Variants of an antibody Fv against Arabidopsis MED18

The target is Mediator of RNA polymerase II transcription subunit 18 (MED18) from Arabidopsis thaliana: MSMECVVQGIIETQHVEALEILLQGLCGVQRERLRVHELCLRSGPNLGVVSSEVRLLCDLDQPEPTWTVKHVGGAMRGAGADQISVLVRNMIESKVSKNALRMFYALGYKLDHELLKVGFAFHFQRTAHISVSVSSVNKMPKVHAIDEAVPVTPGMQIVDVTAPATSENYSEVAAAVSSFCEFLAPLVHLSKPSISTGVVPTAAAAAASLMSDGGGTTL

The starting Fv is: VH: QVQLVQSGAEVKKPGASVKVSCKASGYTFKSYAMNWMRQAPGQGLEWMGWIDPSTGWPKYADKFQGRVTFTLDTSISTAYMELSRLRSDDTAVYYCARDDFWSDYFDYWGQGTLVTVSS VL: DVVMTQSPLSLPVTLGQPASISCRSSQSLVYMDGNTFLHWYLQKPGQSPQLLIYKVSNRDSGVPDRFSGSGSGTDFTLKISRVEAEDVGVYYCMQSTHVPYTFGQGTKLEIK

Modelled complex:
């Protein structure tokens, strides 16, 4: 419990089918449909200014929507991160009830932003539990208006690769994630995501950064 | 109880090398980085670099690059700092200290090892 | 390299009176994730340094509540609300936001 290794990249929508075929061959399991409403909450002044963020995730691809809370903590720094090609961060995840949003509001949290993620995921179990998702990230013009969601970066999709880790195995898990990412080249370049606890969501910030660079991973 | 115990004081001549040990106990050795600092007599603290016991990878401050080597013996939870081509201005107390990988502060320090370099 | 500047360098204090030590960095110590990696250590006479305050304002376990840290960006302060005889020593600020890690010059606190 408590850590994850993360890398992220961008792929053009026209190349998503090729990536899906590659992932199918690598993972050997059925792909999962991904349709998740994500609410990012930011604390007011309570236990100090924080490197952590709280996300409430509602899985819309279920007959009864299920809710998950993610408390994302600080990233590994210094010697532990110096030679590691993935982001290692503290993360606590728990199943919660639909009342969790009201509870966080009562604690003084405020809605910073919300997203709808639509796509697919694969899970790979060999040396580590690796999850790969490919999704469009969509924003709502009005609060909670998921039916009106529009893409943040039309024509591009976000590739997230994550694996759970512990303080005792994180270097092994990081190596496994890095090795896995080599199989996805040349279709997508995966690297440490930008470390941010700011207002802009991580997926949107990554997409905006790559768009401002004037290129994606189209090759 | 966390403890860092360093080797005893050393007297060396200019041009020699010195190797200081730092034996850790009371915690998981590979879960924390080991840092080395020095303090010349009557002076402040100076960071020399780190070593990550989980990977064996060191990082050296530029000032010491080429003269200092950090090594480990993980079987006995011990870190080593070797400084070569000693000069009189290397006379100092040398400290090991651990840090966590998250906030990079030094919560436990060794007792210090005085290295005296004199002709 | 980030230069850490402490003032005063020498701080004679009457027992029971407050003390204040300033630390200023040549660059912002705010990391991209919003954390500020500025720490305070006390080196008592004849001892190794010991951690007092980490990340600006967090007291280490066992540190009395008369010690407090504050500040942001480039300017930081350590305060002792009532100086006791056991507080004598040299105080160092240190930054670990940037590599190489750097210390202030030290502030020698002594009882007058």
């Amino acid at each position: 419990m408590s850590m994850e290794c993360v890398v992220q990249g961008i792929i053009e929508t026209q190349h998503v089918e090729a990536l899906e075929i590659l992932l199918q061959g690598l993972c050997g399991v059925q792909r999962e449909r991904l349709r998740v409403h994500e609410l990012c909450l930011r604390s007011g002044p309570n236990l100090g200014v924080v490197s952590s963020e709280v996300r409430l995730l509602c899985d819309l691809d279920q007959p009864e929507p299920t809710w998950t809370v993610k408390h994302v903590g600080g990233a590994m720094r210094g010697a532990g991160a110096d030679q590691i090609s993935v982001l290692v961060r503290n993360m606590i995840e728990s199943k919660v009830s639909k009342n969790a949003l009201r509870m966080f509001y009562a604690l003084g949290y405020k809605l910073d932003h919300e997203l709808l993620k639509v796509g697919f995921a694969f899970h790979f179990q060999r040396t580590a539990h690796i999850s790969v998702s490919v999704s469009s990230v969509n924003k709502m013009p009005k609060v909670h208006a998921i039916d009106e969601a529009v893409p943040v970066t039309p024509g591009m999709q976000i590739v997230d690769v994550t694996a759970p880790a512990t303080s005792e195995n994180y270097s092994e898990v990081a190596a496994a994630v890095s090795s896995f990412c080599e199989f996805l080249a040349p279709l997508v370049h995966l690297s440490k995501p930008s470390i941010s606890t700011g207002v802009v969501p991580t997926a949107a910030a990554a997409a905006a950064s790559l768009m401002s660079d004037g290129g994606g991973t189209t090759l | 109880q966390v403890q860092l115990v360093q080797s005893g004081a050393e007297v060396k001549k200019p041009g020699a090398s010195v190797k200081v040990s730092c034996k850790a106990s009371g915690y998981t050795f590979k879960s924390y980085a080991m840092n080395w600092m020095r303090q010349a007599p009557g002076q402040g603290l100076e960071w020399m670099g780190w070593i990550d016991p989980s990977t064996g990878w060191p990082k050296y401050a530029d000032k010491f690059q080429g003269r200092v080597t950090f090594t480990l013996d993980t079987s006995i939870s011990t870190a080593y700092m070797e400084l070569s081509r000693l000069r009189s201005d290397d006379t100092a107390v040398y400290y090991c200290a651990r840090d966590d990988f998250w906030s990079d502060y030094f919560d436990y320090w060794g007792q210090g090892t005085l290295v005296t370099v004199s002709s | 390299d980030v230069v850490m500047t402490q003032s005063p360098l020498s701080l004679p204090v009457t027992l029971g009176q407050p003390a204040s030590i300033s630390c200023r960095s040549s660059q912002s110590l705010v990391y991209m994730d919003g954390n500020t990696f500025l720490h305070w250590y006390l080196q008592k006479p004849g001892q190794s340094p010991q951690l007092l305050i980490y990340k600006v304002s967090n007291r280490d376990s066992g540190v009395p509540d008369r010690f407090s840290g504050s500040g942001s960006g480039t300017d930081f302060t350590l305060k002792i609300s009532r100086v006791e005889a056991e507080d004598v020593g040299v105080y160092y600020c240190m930054q670990s936001t940037h590599v190489p890690y750097t210390f202030g010059q030290g502030t020698k606190l002594e009882i007058k």

The site on MED18 takes in most of the stretch from G74 to I84, strand residues M3 and V88 to N90, a loop and helix spanning S167 to E172, and the loop from I195 to G198. Antibody residues are marked VH or VL and numbered sequentially along each chain; unmarked residues belong to MED18. Each step alters the parent sequence, meaning the best design so far. All structures and outcomes are computed predictions, not laboratory measurements.

1. Q: The starting Fv has no reliable pose, so its contacts are unknown. What does VL T97S, which removes a methyl group in CDR-L3, do?

A: It underperforms in silico and is dropped. The pose is still uncertain, so contacts cannot explain why.

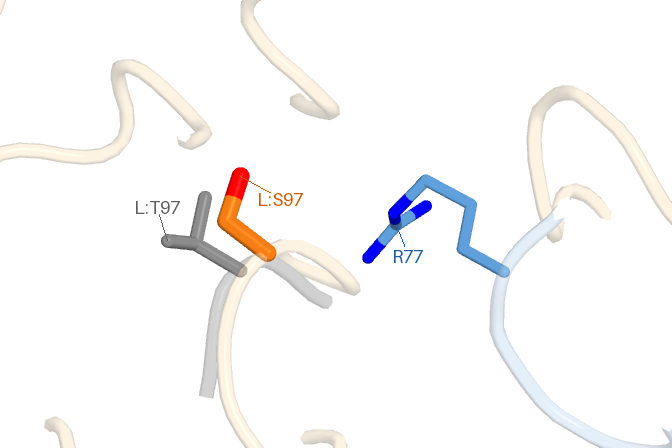
VL T97S is shown with the old side chain gray, the new one orange and MED18 R77 blue. Throughout, dashed lines are the polar contacts of just the one model drawn; the discussion ignores those that don't recur across predictions.

2. Q: VH S31Y in CDR-H1 and VL D33F in CDR-L1 replace small polar residues, their partners unknown, with aromatic rings. How does the pair fare?

A: It is computed to be unfavorable and is discarded. No dependable pose emerges, and neither change can be blamed individually.

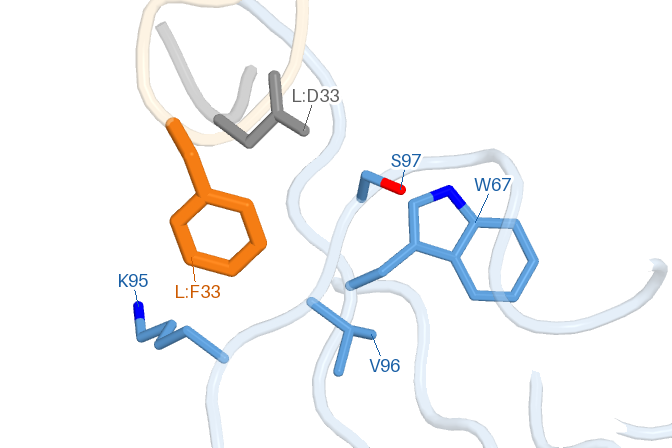
VL D33F is shown near W67, K95, V96 and S97, with the old binder laid onto the new pose.

3. Q: With contacts still unassigned, VH W57H shrinks a CDR-H2 ring and VH D104Q removes a CDR-H3 charge. What follows?

A: The modelled interaction gets weaker, and the starting design remains the parent sequence. This variant's placement is also too doubtful to supply a reason.

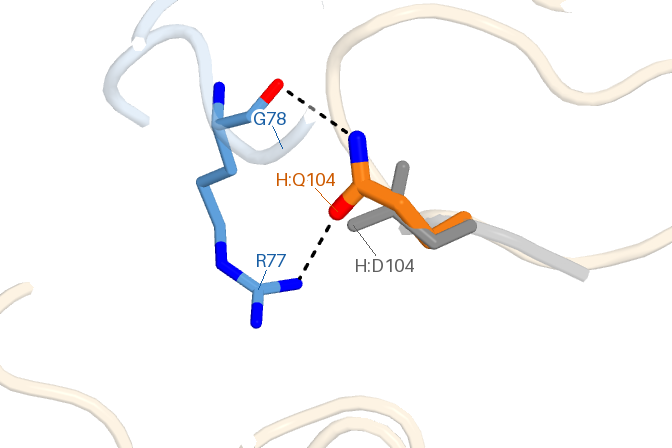
VH D104Q is shown with R77 and G78.

4. Q: VH W57Y in CDR-H2 and VL F37Y in CDR-L1 put tyrosine at two aromatic positions with no established contacts. What is the effect?

A: The pair is predicted to be advantageous and enters the parent sequence. The Fv now takes a defined pose, with VH Y57 against Q83 and VL Y37 against R77. Tyrosine's flat ring and polar tip may suit these long polar side chains, though this step cannot divide the credit.

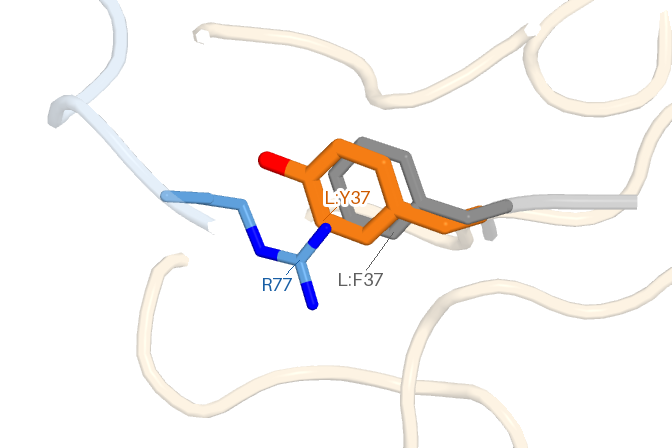
VL F37Y is shown with R77.

5. Q: VH Y57 rests against Q83. What happens when VH Y57W restores tryptophan and VL Y37 stays?

A: The change is predicted to be severely damaging and is rejected. The defined pose is lost, so VH Y57 matters and VL Y37 is not sufficient by itself. The larger indole may fit poorly beside Q83.

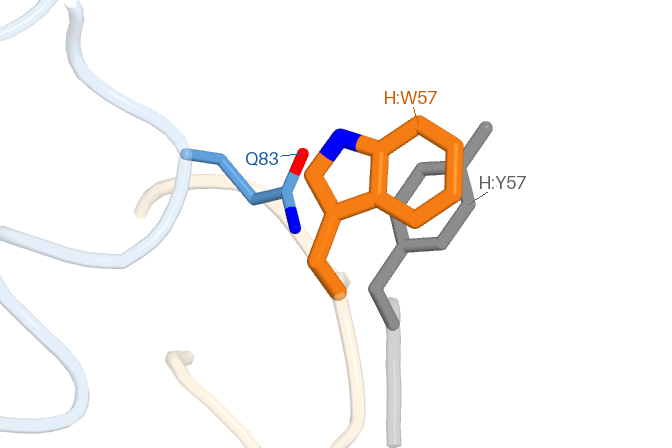
VH Y57W is shown with Q83.

6. Q: Suppose VH Y57W comes with VL Y37H, replacing the tyrosines that lie against Q83 and R77, respectively. How does this compare?

A: It underperforms in silico by a wide margin, so both tyrosines stay. The Fv cannot be placed reliably. VH Y57W alone had a similar effect, leaving the histidine's contribution unknown.

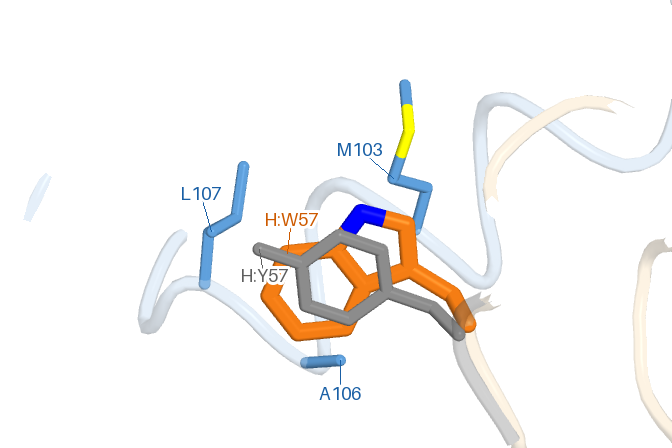
VH Y57W is shown near M103, A106 and L107, with the old binder superimposed on the new pose.

7. Q: VH W102 in CDR-H3 lies against M3, G74, A75, M76, R89 and N90. What comes of pairing VH W102D with VH Y57W at the Q83 contact?

A: The pair is expected to reduce affinity sharply and is set aside. No trustworthy pose remains. A small, charged aspartate probably cannot replace the broad packing of an indole, but VH Y57W could account for the result alone.

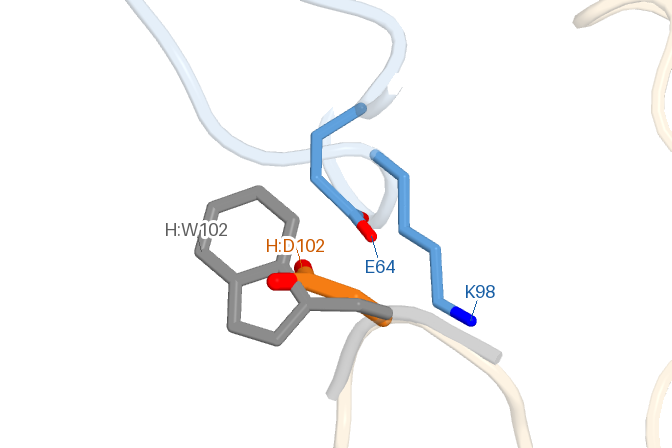
VH W102D is shown near E64 and K98, with the old binder overlaid on the new pose.

8. Q: VL M32 in CDR-L1 has no consistent contact with MED18. Does VL M32N matter?

A: Yes, it outperforms the parent sequence in silico and is kept. VL N32 only grazes I195 and S196, but elsewhere Y170 gains a hydrogen bond from VH D52 and packing from VH S54 and VH F101. A shorter, polar residue at this edge may let the whole Fv settle more closely.

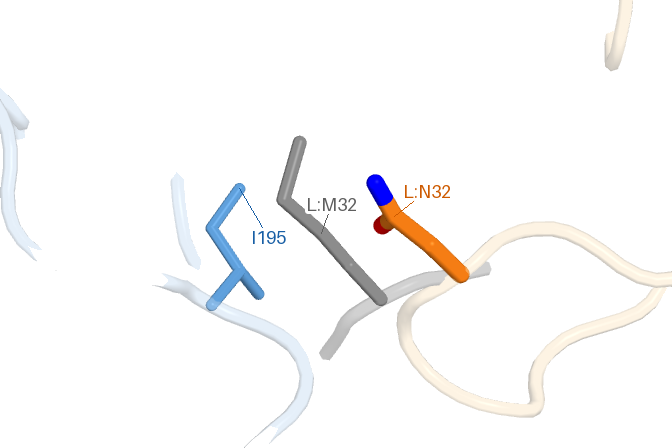
VL M32N is shown with I195.

9. Q: In CDR-H2, VH W50 covers G78, A79 and D82, while VH S54 touches Y170 and hydrogen-bonds to S171. What do VH W50E and VH S54H do together?

A: They are computed to be unfavorable, and neither is kept. VH E50 still touches G78 and A79 and bonds to the A79 backbone, but loses D82. VH H54 lies along N169 to S171, hydrogen-bonding to S171 and the backbones of S167 and E168. VH S31 and VH D52 also gain contacts, whereas VH F101 loses A79 and G80, and VH W102 loses G74. The added hydrogen bonds may not repay the lost aromatic packing, although neither change is tested alone.

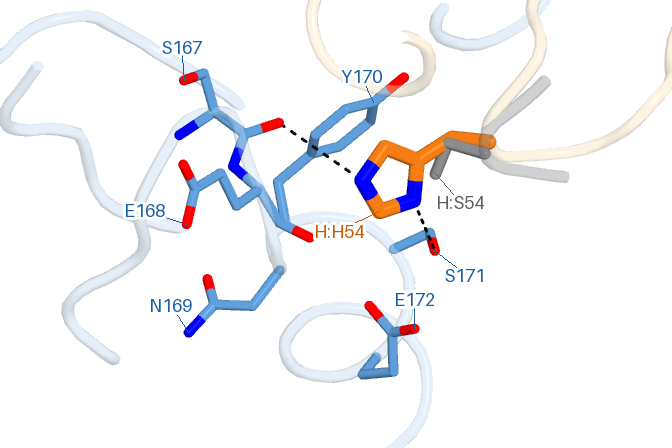
VH S54H is shown with the stretch from S167 to E172.

10. Q: VH D52 touches A79 and hydrogen-bonds to Y170, while VL Y101 in CDR-L3 just reaches G78. What results from VH D52H with VL Y101H?

A: The pair is predicted to be tolerated, without clear gain, so the parent sequence stands. VH H52 keeps the Y170 bond, and VL H101 has no stable partner. The pose shifts, bringing VL G34 and VL N35 into backbone hydrogen bonds with L219, while VH S54 leaves Y170 and VH F101 leaves A79. The gains and losses plausibly cancel.

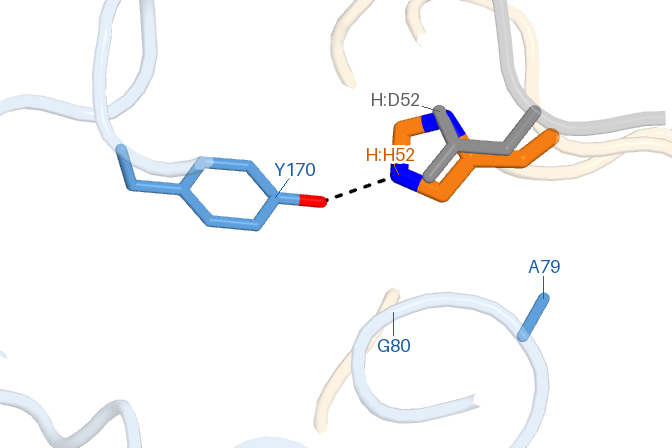
VH D52H is shown with A79, G80 and Y170.

11. Q: VH K30 in CDR-H1 brushes S167, and VH D52 contacts A79 and Y170. How do VH K30R and VH D52N fare together?

A: The modelled interaction gets much stronger, and both are carried forward. VH R30 forms a salt bridge with E172 and hydrogen-bonds to S171 and the E168 backbone. VH N52 keeps the Y170 bond and adds another to the A79 backbone. Arginine's branched tip can engage several partners, and asparagine offers a hydrogen-bond donor that aspartate lacks. Either or both could explain the gain.

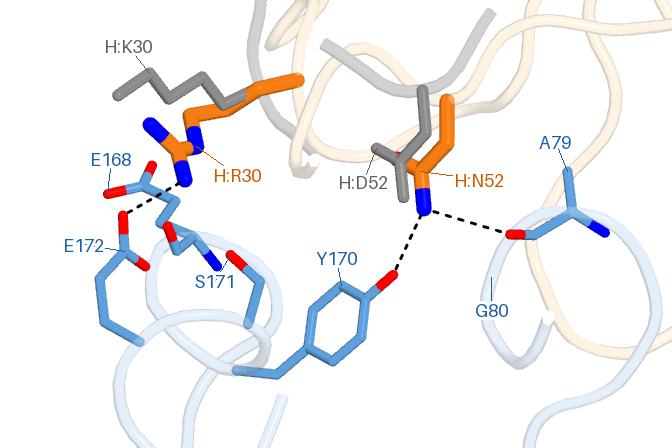
VH D52N and VH K30R are shown with A79, G80, E168, Y170, S171 and E172.

12. Q: In CDR-L1, VL N32 now shares a backbone hydrogen bond with T197, and VL N35 has no regular partner. What is the effect of VL N32W with VL N35W?

A: Predicted affinity is about the same, and both asparagines stay. VL W32 meets I195 and VL W35 meets V50, but the T197 bond is gone. The added packing may merely offset that loss.

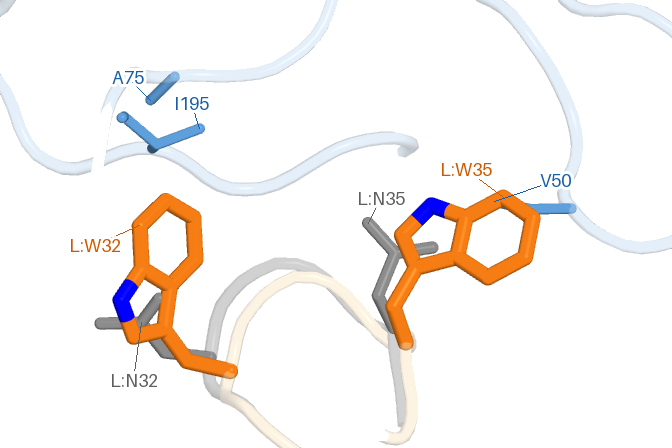
VL N32W and VL N35W are shown with V50, A75 and I195.

13. Q: VH P58 in CDR-H2 makes glancing contact with D82 and Q83. What does VH P58H do?

A: It is computed to be neutral and is not adopted. Histidine touches the same residues just as lightly, suggesting that this side chain contributes little to the interface.

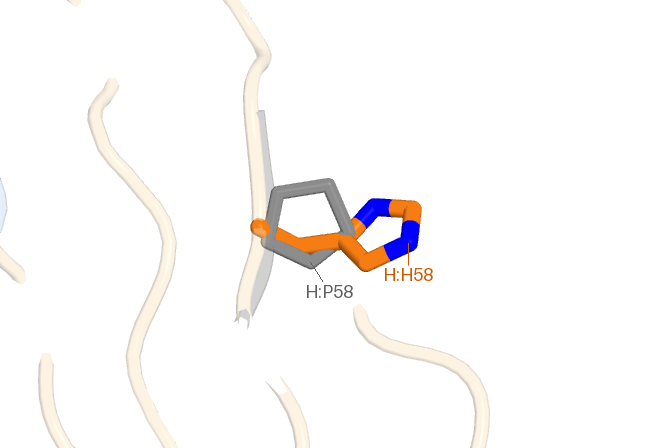
VH P58H is shown, with no MED18 residue close enough to draw.

14. Q: VH S31 in CDR-H1 skims S167 and E168. How does the much bulkier VH S31W compare?

A: It performs about equally in silico, so serine stays. VH W31 leans on S167 and hydrogen-bonds to E168, while VH R30 gains packing with E168 and VL N32 with I195. These added contacts leave the unchanged outcome unexplained.

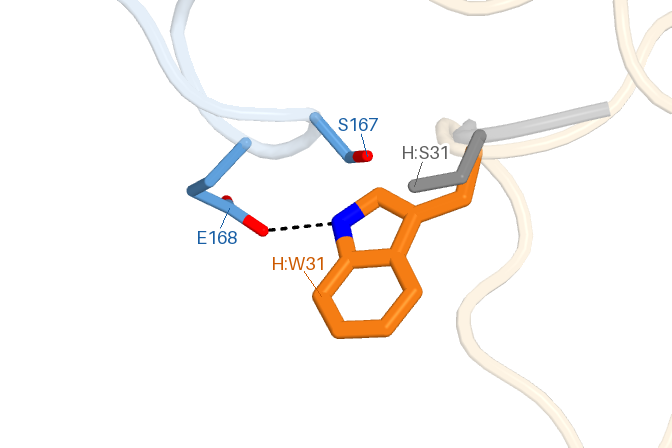
VH S31W is shown with S167 and E168.

The best design comes from step 11 and far outperforms the start in silico, with a confidently modelled interface. It carries VH K30R, VH D52N, VH W57Y, VL M32N and VL F37Y: VH: QVQLVQSGAEVKKPGASVKVSCKASGYTFRSYAMNWMRQAPGQGLEWMGWINPSTGYPKYADKFQGRVTFTLDTSISTAYMELSRLRSDDTAVYYCARDDFWSDYFDYWGQGTLVTVSS VL: DVVMTQSPLSLPVTLGQPASISCRSSQSLVYNDGNTYLHWYLQKPGQSPQLLIYKVSNRDSGVPDRFSGSGSGTDFTLKISRVEAEDVGVYYCMQSTHVPYTFGQGTKLEIK

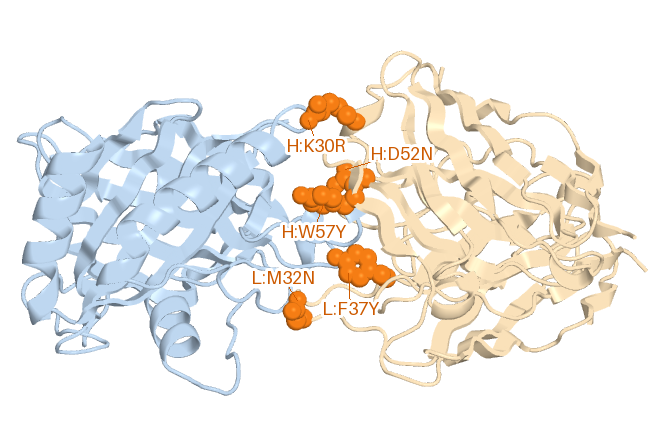
The final complex is shown with MED18 pale blue, the Fv pale orange and side chains that differ from the start as orange spheres.

The predictions favor a binder that lays aromatic side chains along G74 to Q83. VH W102 covers G74 to M76 and nearby strand residues, VH F101 spans M76, A79, G80 and Y170, and VH W50 lies over G78, A79 and D82. The clearest single preference is for tyrosine over tryptophan at VH 57, beside Q83. In the model, R77 is held by a salt bridge from VH D104, the rings of VL Y31 and VL Y37, and backbone hydrogen bonds from VH F101, VL S96 and VL T97.

Around E168 to E172, the predictions favor hydrogen-bonding side chains, particularly arginine at VH 30 together with asparagine at VH 52. At VL 32, near I195 to G198, they prefer asparagine to methionine. They discourage acids in place of VH W50 or VH W102 and loss of the VH D104 charge, although each was tested only alongside another change. Tryptophan at VH 31, or at VL 32 and VL 35 together, adds contacts but no predicted advantage.